The target is a chromo domain-containing protein from the Fusarium incarnatum-equiseti species complex.

Target sequence: MPTPSAAATAKALTDASEREITSHHVSQEFRAVIFTAEYTTSTGKKITEIPEKNLQEIDEPLVLAYWKQKGGRATTGLGKDGILKVLDEMKRYWVVQWVGYPADEDGVTCETKDVVARKCPEAIIKWRNSLSREQLYMVQDFSIGIGGMGGIPGWALELPTIDEDDLTEAEEENLGIF

Starting minibinder: MSKMERKLYKILKILRKIFYKLKKYLVDKNGELSAESVSIIRFLMKIIYILYSIFEELFYALPEARKKKKR

In silico complex, binder last:
């Protein structure tokens, strides 16, 4: 009998035709919500336990609807304890969505890059891997570094602090190449 | 995020997109543009970056952003 590992459970739920959350409990040890979910496969209905984060990654509307039906998530005694995913990179912050919350004013905050790197480095990696090349170039000019990848943007980004007269010393050897 | 934070964030994303489009144009047309054209585009990129930097500092100054950065 194959072990119902987290990955296997997630795949089964992803592939299921119907999903329903029947109940939840709070793990104080991990400060996380654990759902009891019922799902329908070709062989019938099955029941499993799954962490809130993992189910939200599979079927976010289901998780959010469950909390709406329960009158909110506050009864768990948990707040914004787990990072669901990174939505964007800024110079000083990651823009994150919290587990159990929607991607709107209630569930999205800006967190310092140190905090996110400690709490959920996987979210950073996943977000960067989700970017197209065009999106990556766009974000990198404003968030990580300037100019190191083609030589054009770095000096352009420094010009707001440099006197124009000083630019002629280093840059105008070859007109318009900078 | 608050209503103001969302508006500033939208502005930041637009400015970032415009900057990228100008940068991509310079790269795609490398060697085909006159020195004057390159200078004008680079000047526009500097203006966009300055505007972005101003709006970003306003964003970080908002109570919601400051609350997350410092106790």

Every structure and outcome here is a computational prediction, and none comes from an assay.

## Mutant 1: Y60->H

Of the starting design and the Y60->H mutant, the mutant is predicted to bind far better. On binder helix 2, Y60 packs against target R92 and Y93 and hydrogen bonds to the R92 backbone. H60 still rests on R92 and hydrogen bonds to both residues, so a smaller polar ring seems to suit this loop edge. As the pose shifts, binder E56 trades its salt bridge to target K91 for packing on M90 and a hydrogen bond to the R92 backbone. This mutant becomes the current lead.

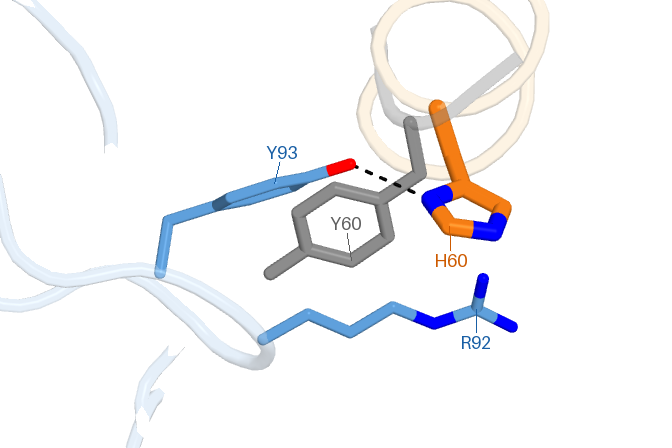
Y60->H beside target R92 and Y93, with the old binder overlaid on the new pose, the old side chain gray, the new one orange and target residues blue. Each close-up shows one of several predicted models, with close polar atoms joined by dashes; the text goes by what most predictions agree on, which may be fewer bonds.

## Mutant 2: M1->Q + Y52->H

Introduce M1->Q + Y52->H and predicted binding falls steeply. In the current lead, M1 packs on target V108 and T109 and makes backbone hydrogen bonds with E105 and V108, while Y52 lies against target F142. Both replacements are more polar and may weaken that packing, but the mutant has no reliable pose to inspect. Neither is kept.

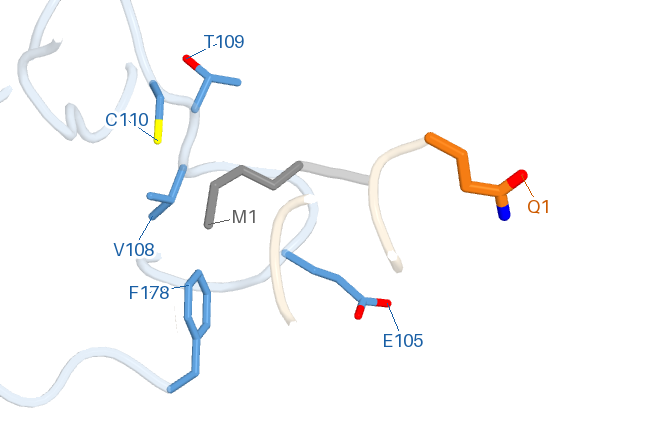
M1->Q near target E105, V108 and T109, with the mutant overlaid on the earlier pose.

## Mutant 3: S53->E

Consider S53->E: expected affinity is much lower than the current lead's. S53, on helix 2, only grazes target K91, whereas glutamate packs against it and forms a salt bridge. However, the pose moves and binder R16 loses its packing on target M138. The new charge pair may not repay that disturbance, and serine stays.

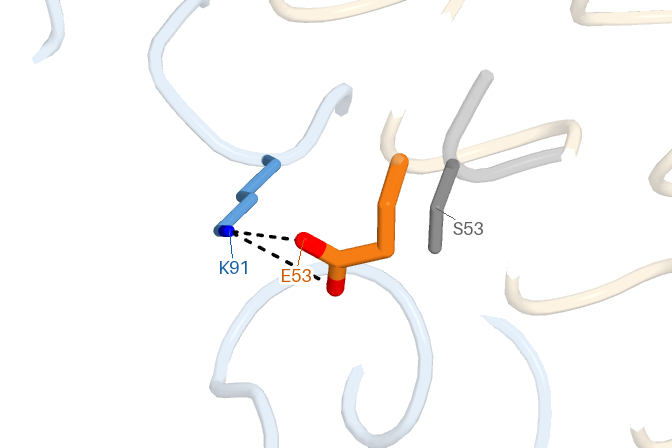
S53->E beside target K91.

## Mutant 4: Y20->H

Between the current lead and Y20->H, the lead is by far the better predicted binder. Y20, on helix 1, packs on target Y137 and M138. Histidine keeps M138 and gains packing and a hydrogen bond with E134, but leaves Y137. The binder also shifts, breaking the hydrogen bond from its E56 to the target's R92 backbone. These losses may outweigh the new bond in this design, and Y20 is retained.

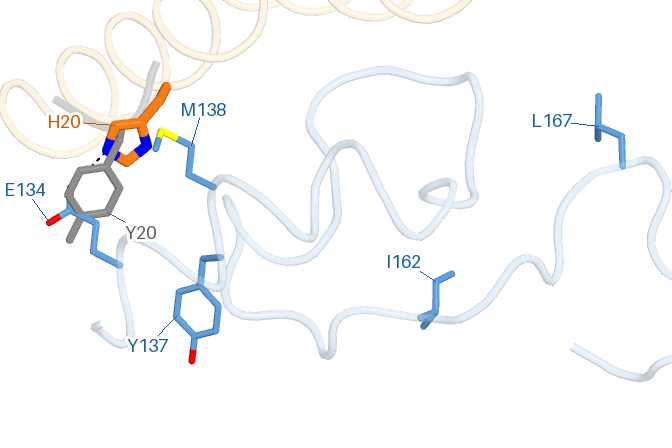
Y20->H with target E134, Y137 and M138.

## Mutant 5: R6->M + L12->S

Make R6->M + L12->S, both on helix 1, and the result is a large decline in modelled binding. M6 still packs on target E105 but cannot form arginine's salt bridge, and S12 gives up leucine's slight contact with target M90. In the shifted pose, binder E56 picks up target Y93 while H60 loses its hold on R92. Either mutation could be responsible, and both are dropped.

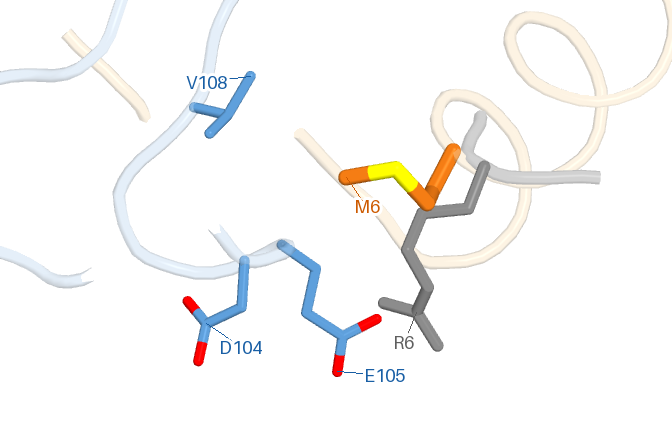
R6->M near target D104, E105 and V108.

## Mutant 6: K69->L

With K69->L, predicted affinity is lowered relative to the current lead. This position near the end of helix 2 has no lasting contact with the target as either lysine or leucine, so the contacts do not explain the result. Lysine stays.

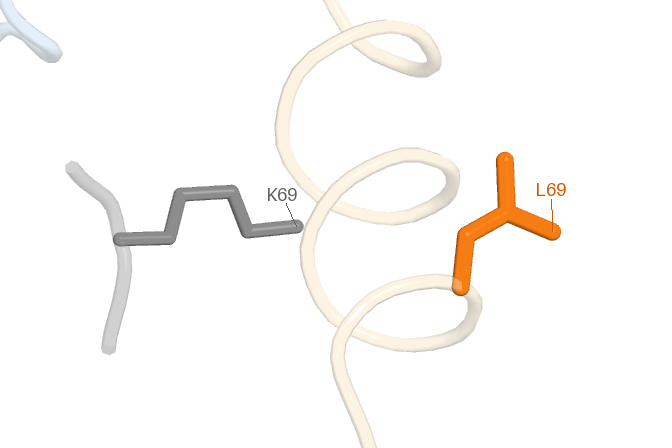
K69->L, with the old binder overlaid on the new pose and no target residue near enough to draw.

## Mutant 7: R6->L + Y49->V

Set R6->L + Y49->V against the current lead, and the lead is expected to bind much better. Leucine cannot replace the salt bridge from binder R6 to target E105. Valine is much shorter than Y49, which reaches from helix 2 to target F142 and P153, and its branching is less favorable in a helix. No dependable pose emerges to separate these possible costs, and the pair is discarded.

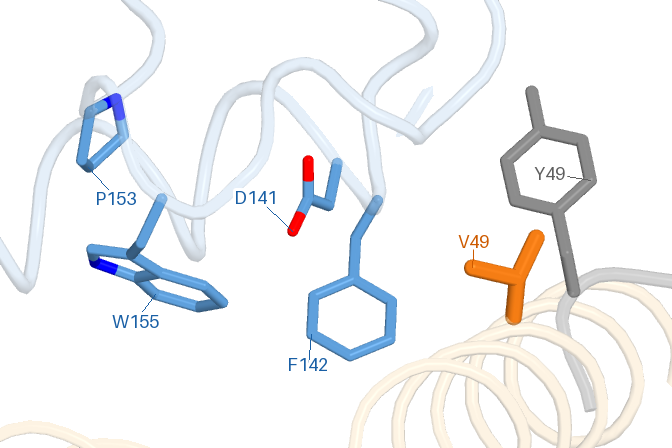
Y49->V near target F142, P153 and W155.

## Mutant 8: Y52->H

Introduce Y52->H alone and computed binding declines. Both rings pack on target F142, but histidine is smaller and more polar, and probably makes a poorer partner for phenylalanine. This mutation may therefore account for part of mutant 2's larger loss. The current lead keeps Y52.

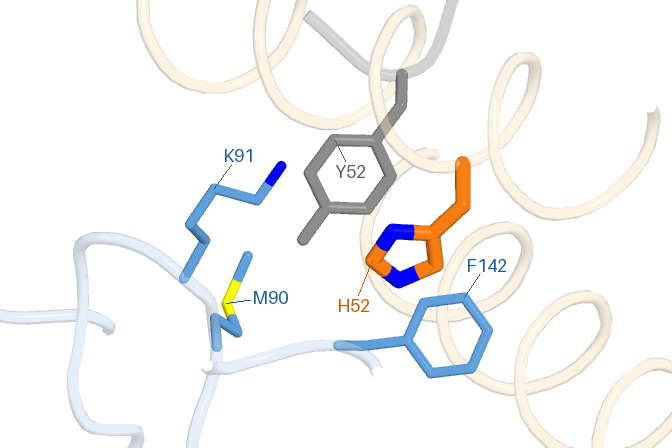
Y52->H with target M90, K91 and F142.

## Mutant 9: Y49->R + Y52->D

Consider Y49->R + Y52->D, for which predicted affinity drops sharply. Both tyrosines pack on target F142 in the current lead, with Y49 also touching P153. The mutant cannot be placed on the target with confidence, plausibly because charged groups now face a hydrophobic patch. Both tyrosines stay.

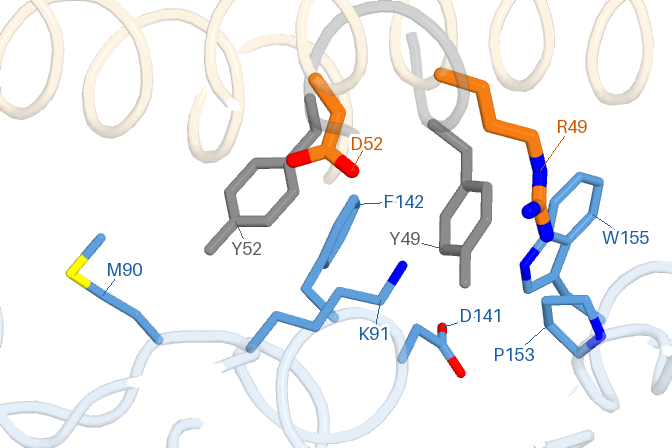
Y49->R + Y52->D near target F142, P153 and W155, with the mutant overlaid on the earlier pose.

## Mutant 10: Y9->F + K21->M

Of the current lead and Y9->F + K21->M, the lead is the far stronger binder in the predictions. Y9, on helix 1, hydrogen bonds to target D88 and packs on D88, M90 and V95. Phenylalanine lacks the hydroxyl for that bond and also loses M90, while binder position 21 makes no steady contact either way.

The pose shifts, adding some packing elsewhere but costing binder M1 its backbone bond to V108, R6 its packing on E105 and F19 its contact with W155. The missing hydroxyl is a likely cause, though it is not tested alone. Neither mutation is kept.

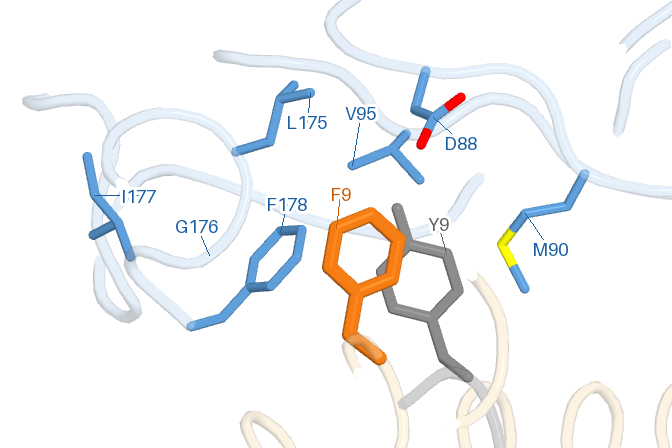
Y9->F with target D88, M90 and V95.

## Mutant 11: M1->I + F19->M

Put in M1->I + F19->M and binding is predicted to weaken greatly. I1 only brushes target V108 and T109, without methionine's packing or backbone hydrogen bonds. On helix 1, M19 keeps phenylalanine's contacts with target F142 and W155 but loses D141, and binder R16 slips off M138. Both replacements preserve hydrophobicity, suggesting that shape matters at one or both sites. The current lead stands.

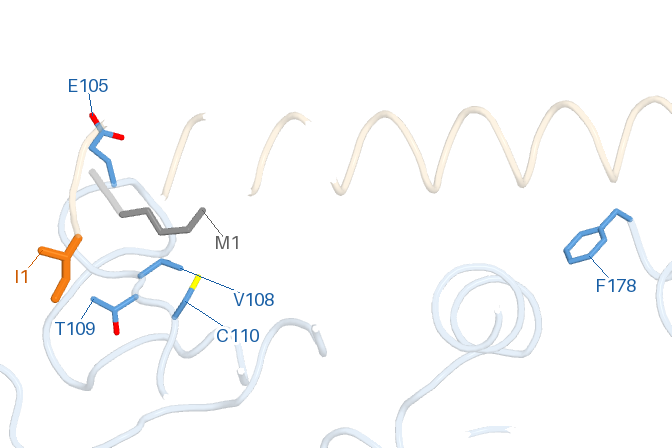
M1->I near target E105, V108 and T109.

## Mutant 12: N30->D + Y49->M

For N30->D + Y49->M, modelled affinity is far below the current lead's. Binder loop position 30 has no stable target contact before or after. M49 packs on target F142 but misses P153, and the pose shifts with the same losses at binder M1, R6 and F19 as in mutant 10. A flexible chain may brace this patch less well than a ring, although D30 could contribute. Both are dropped.

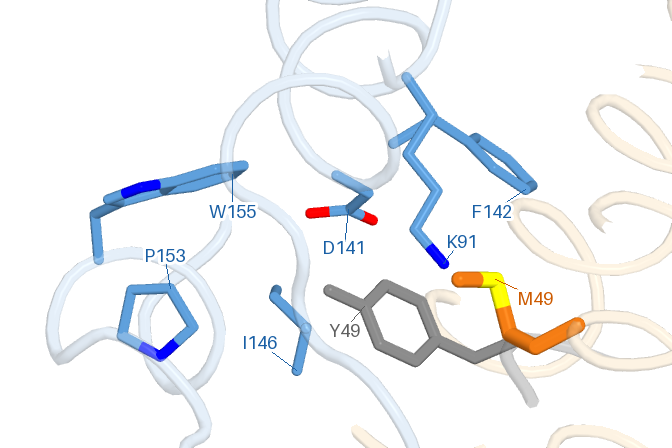
Y49->M near target F142, P153 and W155.

## Mutant 13: R6->W + R42->K

Between the current lead and R6->W + R42->K, the better predicted binder is the mutant. W6 gives up the salt bridge to target E105 but spreads its ring across D104, E105 and V108. On helix 2, K42 loses arginine's hydrogen bond to the target's A156 backbone and only skims L159 and P160. With the shift in pose, binder E56 loses its M90 packing and R92 backbone bond.

Tryptophan's broad surface may supply what methionine and leucine could not at position 6, but neither mutation is isolated. Both carry forward into the current lead.

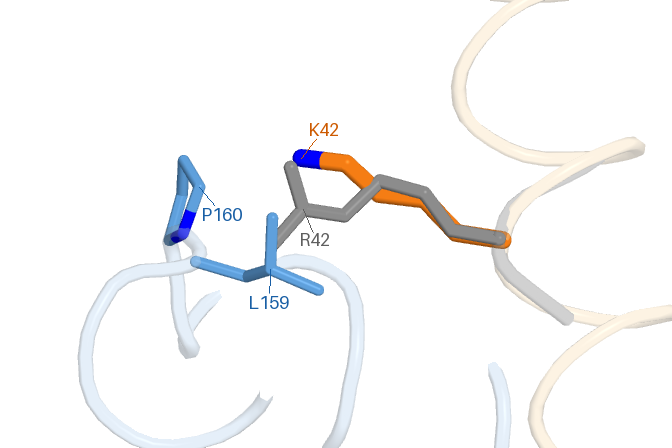
R42->K near target L159 and P160, with the old binder overlaid on the new pose.

## Mutant 14: Y9->W + Y49->S

Introduce Y9->W + Y49->S and a large loss of predicted binding follows. W9 preserves tyrosine's contacts, including the hydrogen bond to target D88, and adds L87. S49 makes only glancing contacts where tyrosine packs on target F142, P153 and W155. The pose shifts, binder K23 switches its salt bridge from D141 to E134, and M1 leaves T109 and C110. The missing ring at position 49 looks the likelier cause, and the pair is not adopted.

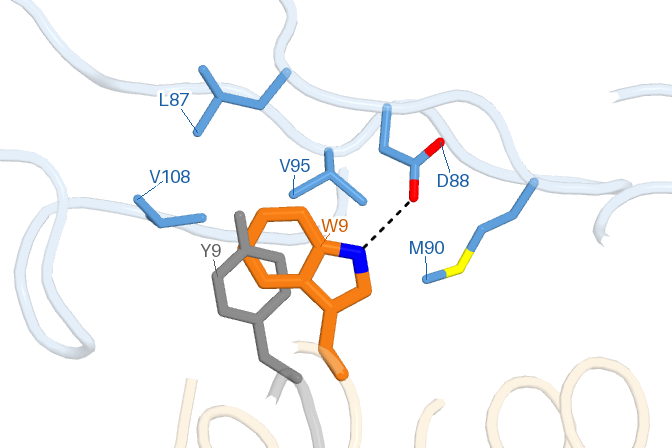
Y9->W with target L87, D88, M90 and V95, with the old binder overlaid on the new pose.

## Mutant 15: K46->E + R71->Q

Consider K46->E + R71->Q: computed affinity is greatly reduced, and the binder takes a different pose. Position 46, on helix 2, has no steady target contact with either charge. Q71 removes a positive charge near target R118, which would ordinarily relieve repulsion. The local contacts do not explain the loss, and the current lead is unchanged.

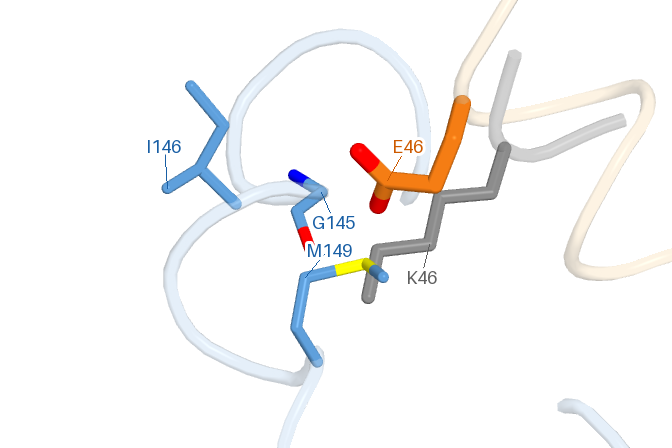
K46->E near target G145, I146 and M149, with the old binder overlaid on the new pose.

## Mutant 16: F59->I + K68->P

Of the current lead and F59->I + K68->P, the lead is expected to bind better. I59 retains phenylalanine's packing on target Y93 and C110 but no longer reaches M90. P68 removes a salt bridge to target E111 and may distort the end of helix 2. In the shifted pose, binder F55 and E56 take up M90, but M1 loses C110, R16 loses V139 and Y52 loses F142. Either mutation may be to blame, and neither is kept.

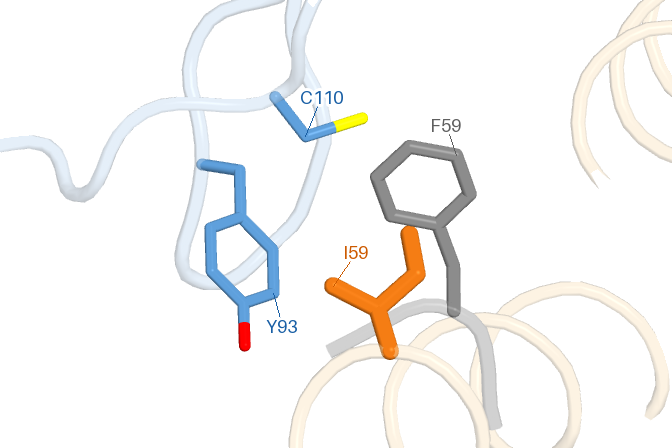
F59->I beside target Y93 and C110, with the old binder overlaid on the new pose.

## Mutant 17: Y9->W + P63->T

Make Y9->W + P63->T and predicted binding improves. W9 keeps the hydrogen bond to target D88 and the packing on D88 and V95, exchanging M90 for L87. T63 packs on target Y93 and C110, where proline has no steady contact, and restores a backbone NH to helix 2. The pose adjusts, with binder M1 trading C110 for V95 and K46 reaching L159.

The pair shares the credit and becomes the current lead. Since W9 is tolerated here, S49 is the more probable liability in mutant 14.

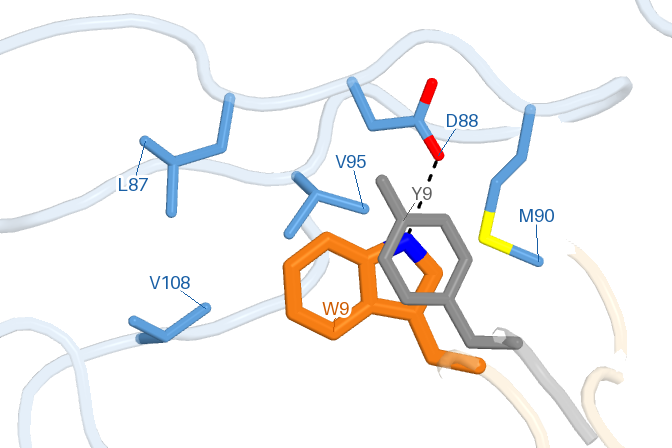
Y9->W with target L87, D88, M90 and V95.

## Mutant 18: Y20->H

Consider Y20->H on the current lead: predicted affinity is neither appreciably raised nor lowered. Y20 now hydrogen bonds to target E134 and packs on E134 and M138, and histidine does the same, though binder K46 loses L159. Unlike in mutant 4, there is no Y137 contact to give up, which may explain the milder result. Tyrosine stays.

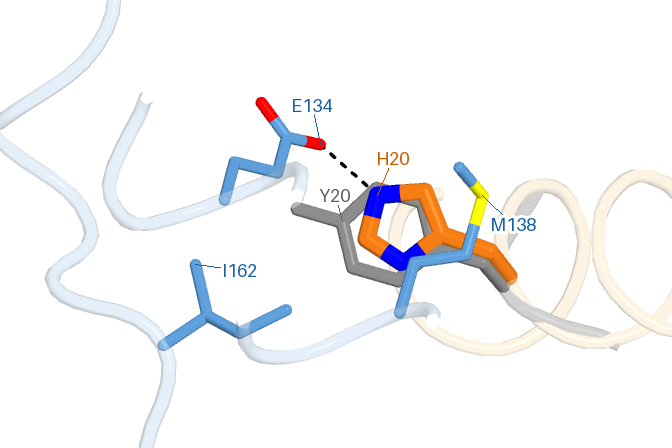
Y20->H with target E134 and M138, with the old binder overlaid on the new pose.

## What the predictions favor

The best design is mutant 17, carrying R6->W + Y9->W + R42->K + Y60->H + P63->T. It has a confidently modelled interface and is predicted to bind far better than the starting design.

Final sequence: MSKMEWKLWKILKILRKIFYKLKKYLVDKNGELSAESVSIIKFLMKIIYILYSIFEELFHALTEARKKKKR

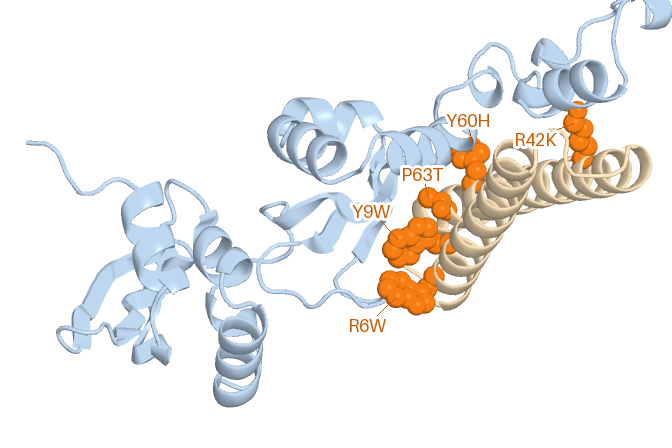
The final complex, with the target pale blue, the binder pale orange and side chains that differ from the start shown as orange spheres.

Around target F142, the predictions favor aromatic side chains at binder positions 19, 49 and 52. Every mutant that replaces Y49 fares far worse, though each carries a second mutation, and Y52->H is unfavorable alone. Alongside them, binder R16 and K23 form salt bridges with target D88 and D141, and Y20 covers E134 and M138.

Along the target's strands and adjoining loops, the favored binder has M1 against V108, a broad ring at position 6 over D104 and E105, and a ring at position 9 that can hydrogen bond to D88. At target R92 and Y93, a small polar ring at binder position 60 gives the only gain traced to a single mutation. Beside it, binder F59 and T63 pack on target Y93 and C110, while E56 and E57 engage the basic K91 and R92 loop.

The predictions argue against small or charged residues facing target F142, against replacing binder M1 with glutamine or isoleucine (both tried only in pairs), and against glutamate at binder position 53 despite its salt bridge. They also caution against treating binder positions without contacts, such as K69, as free to change.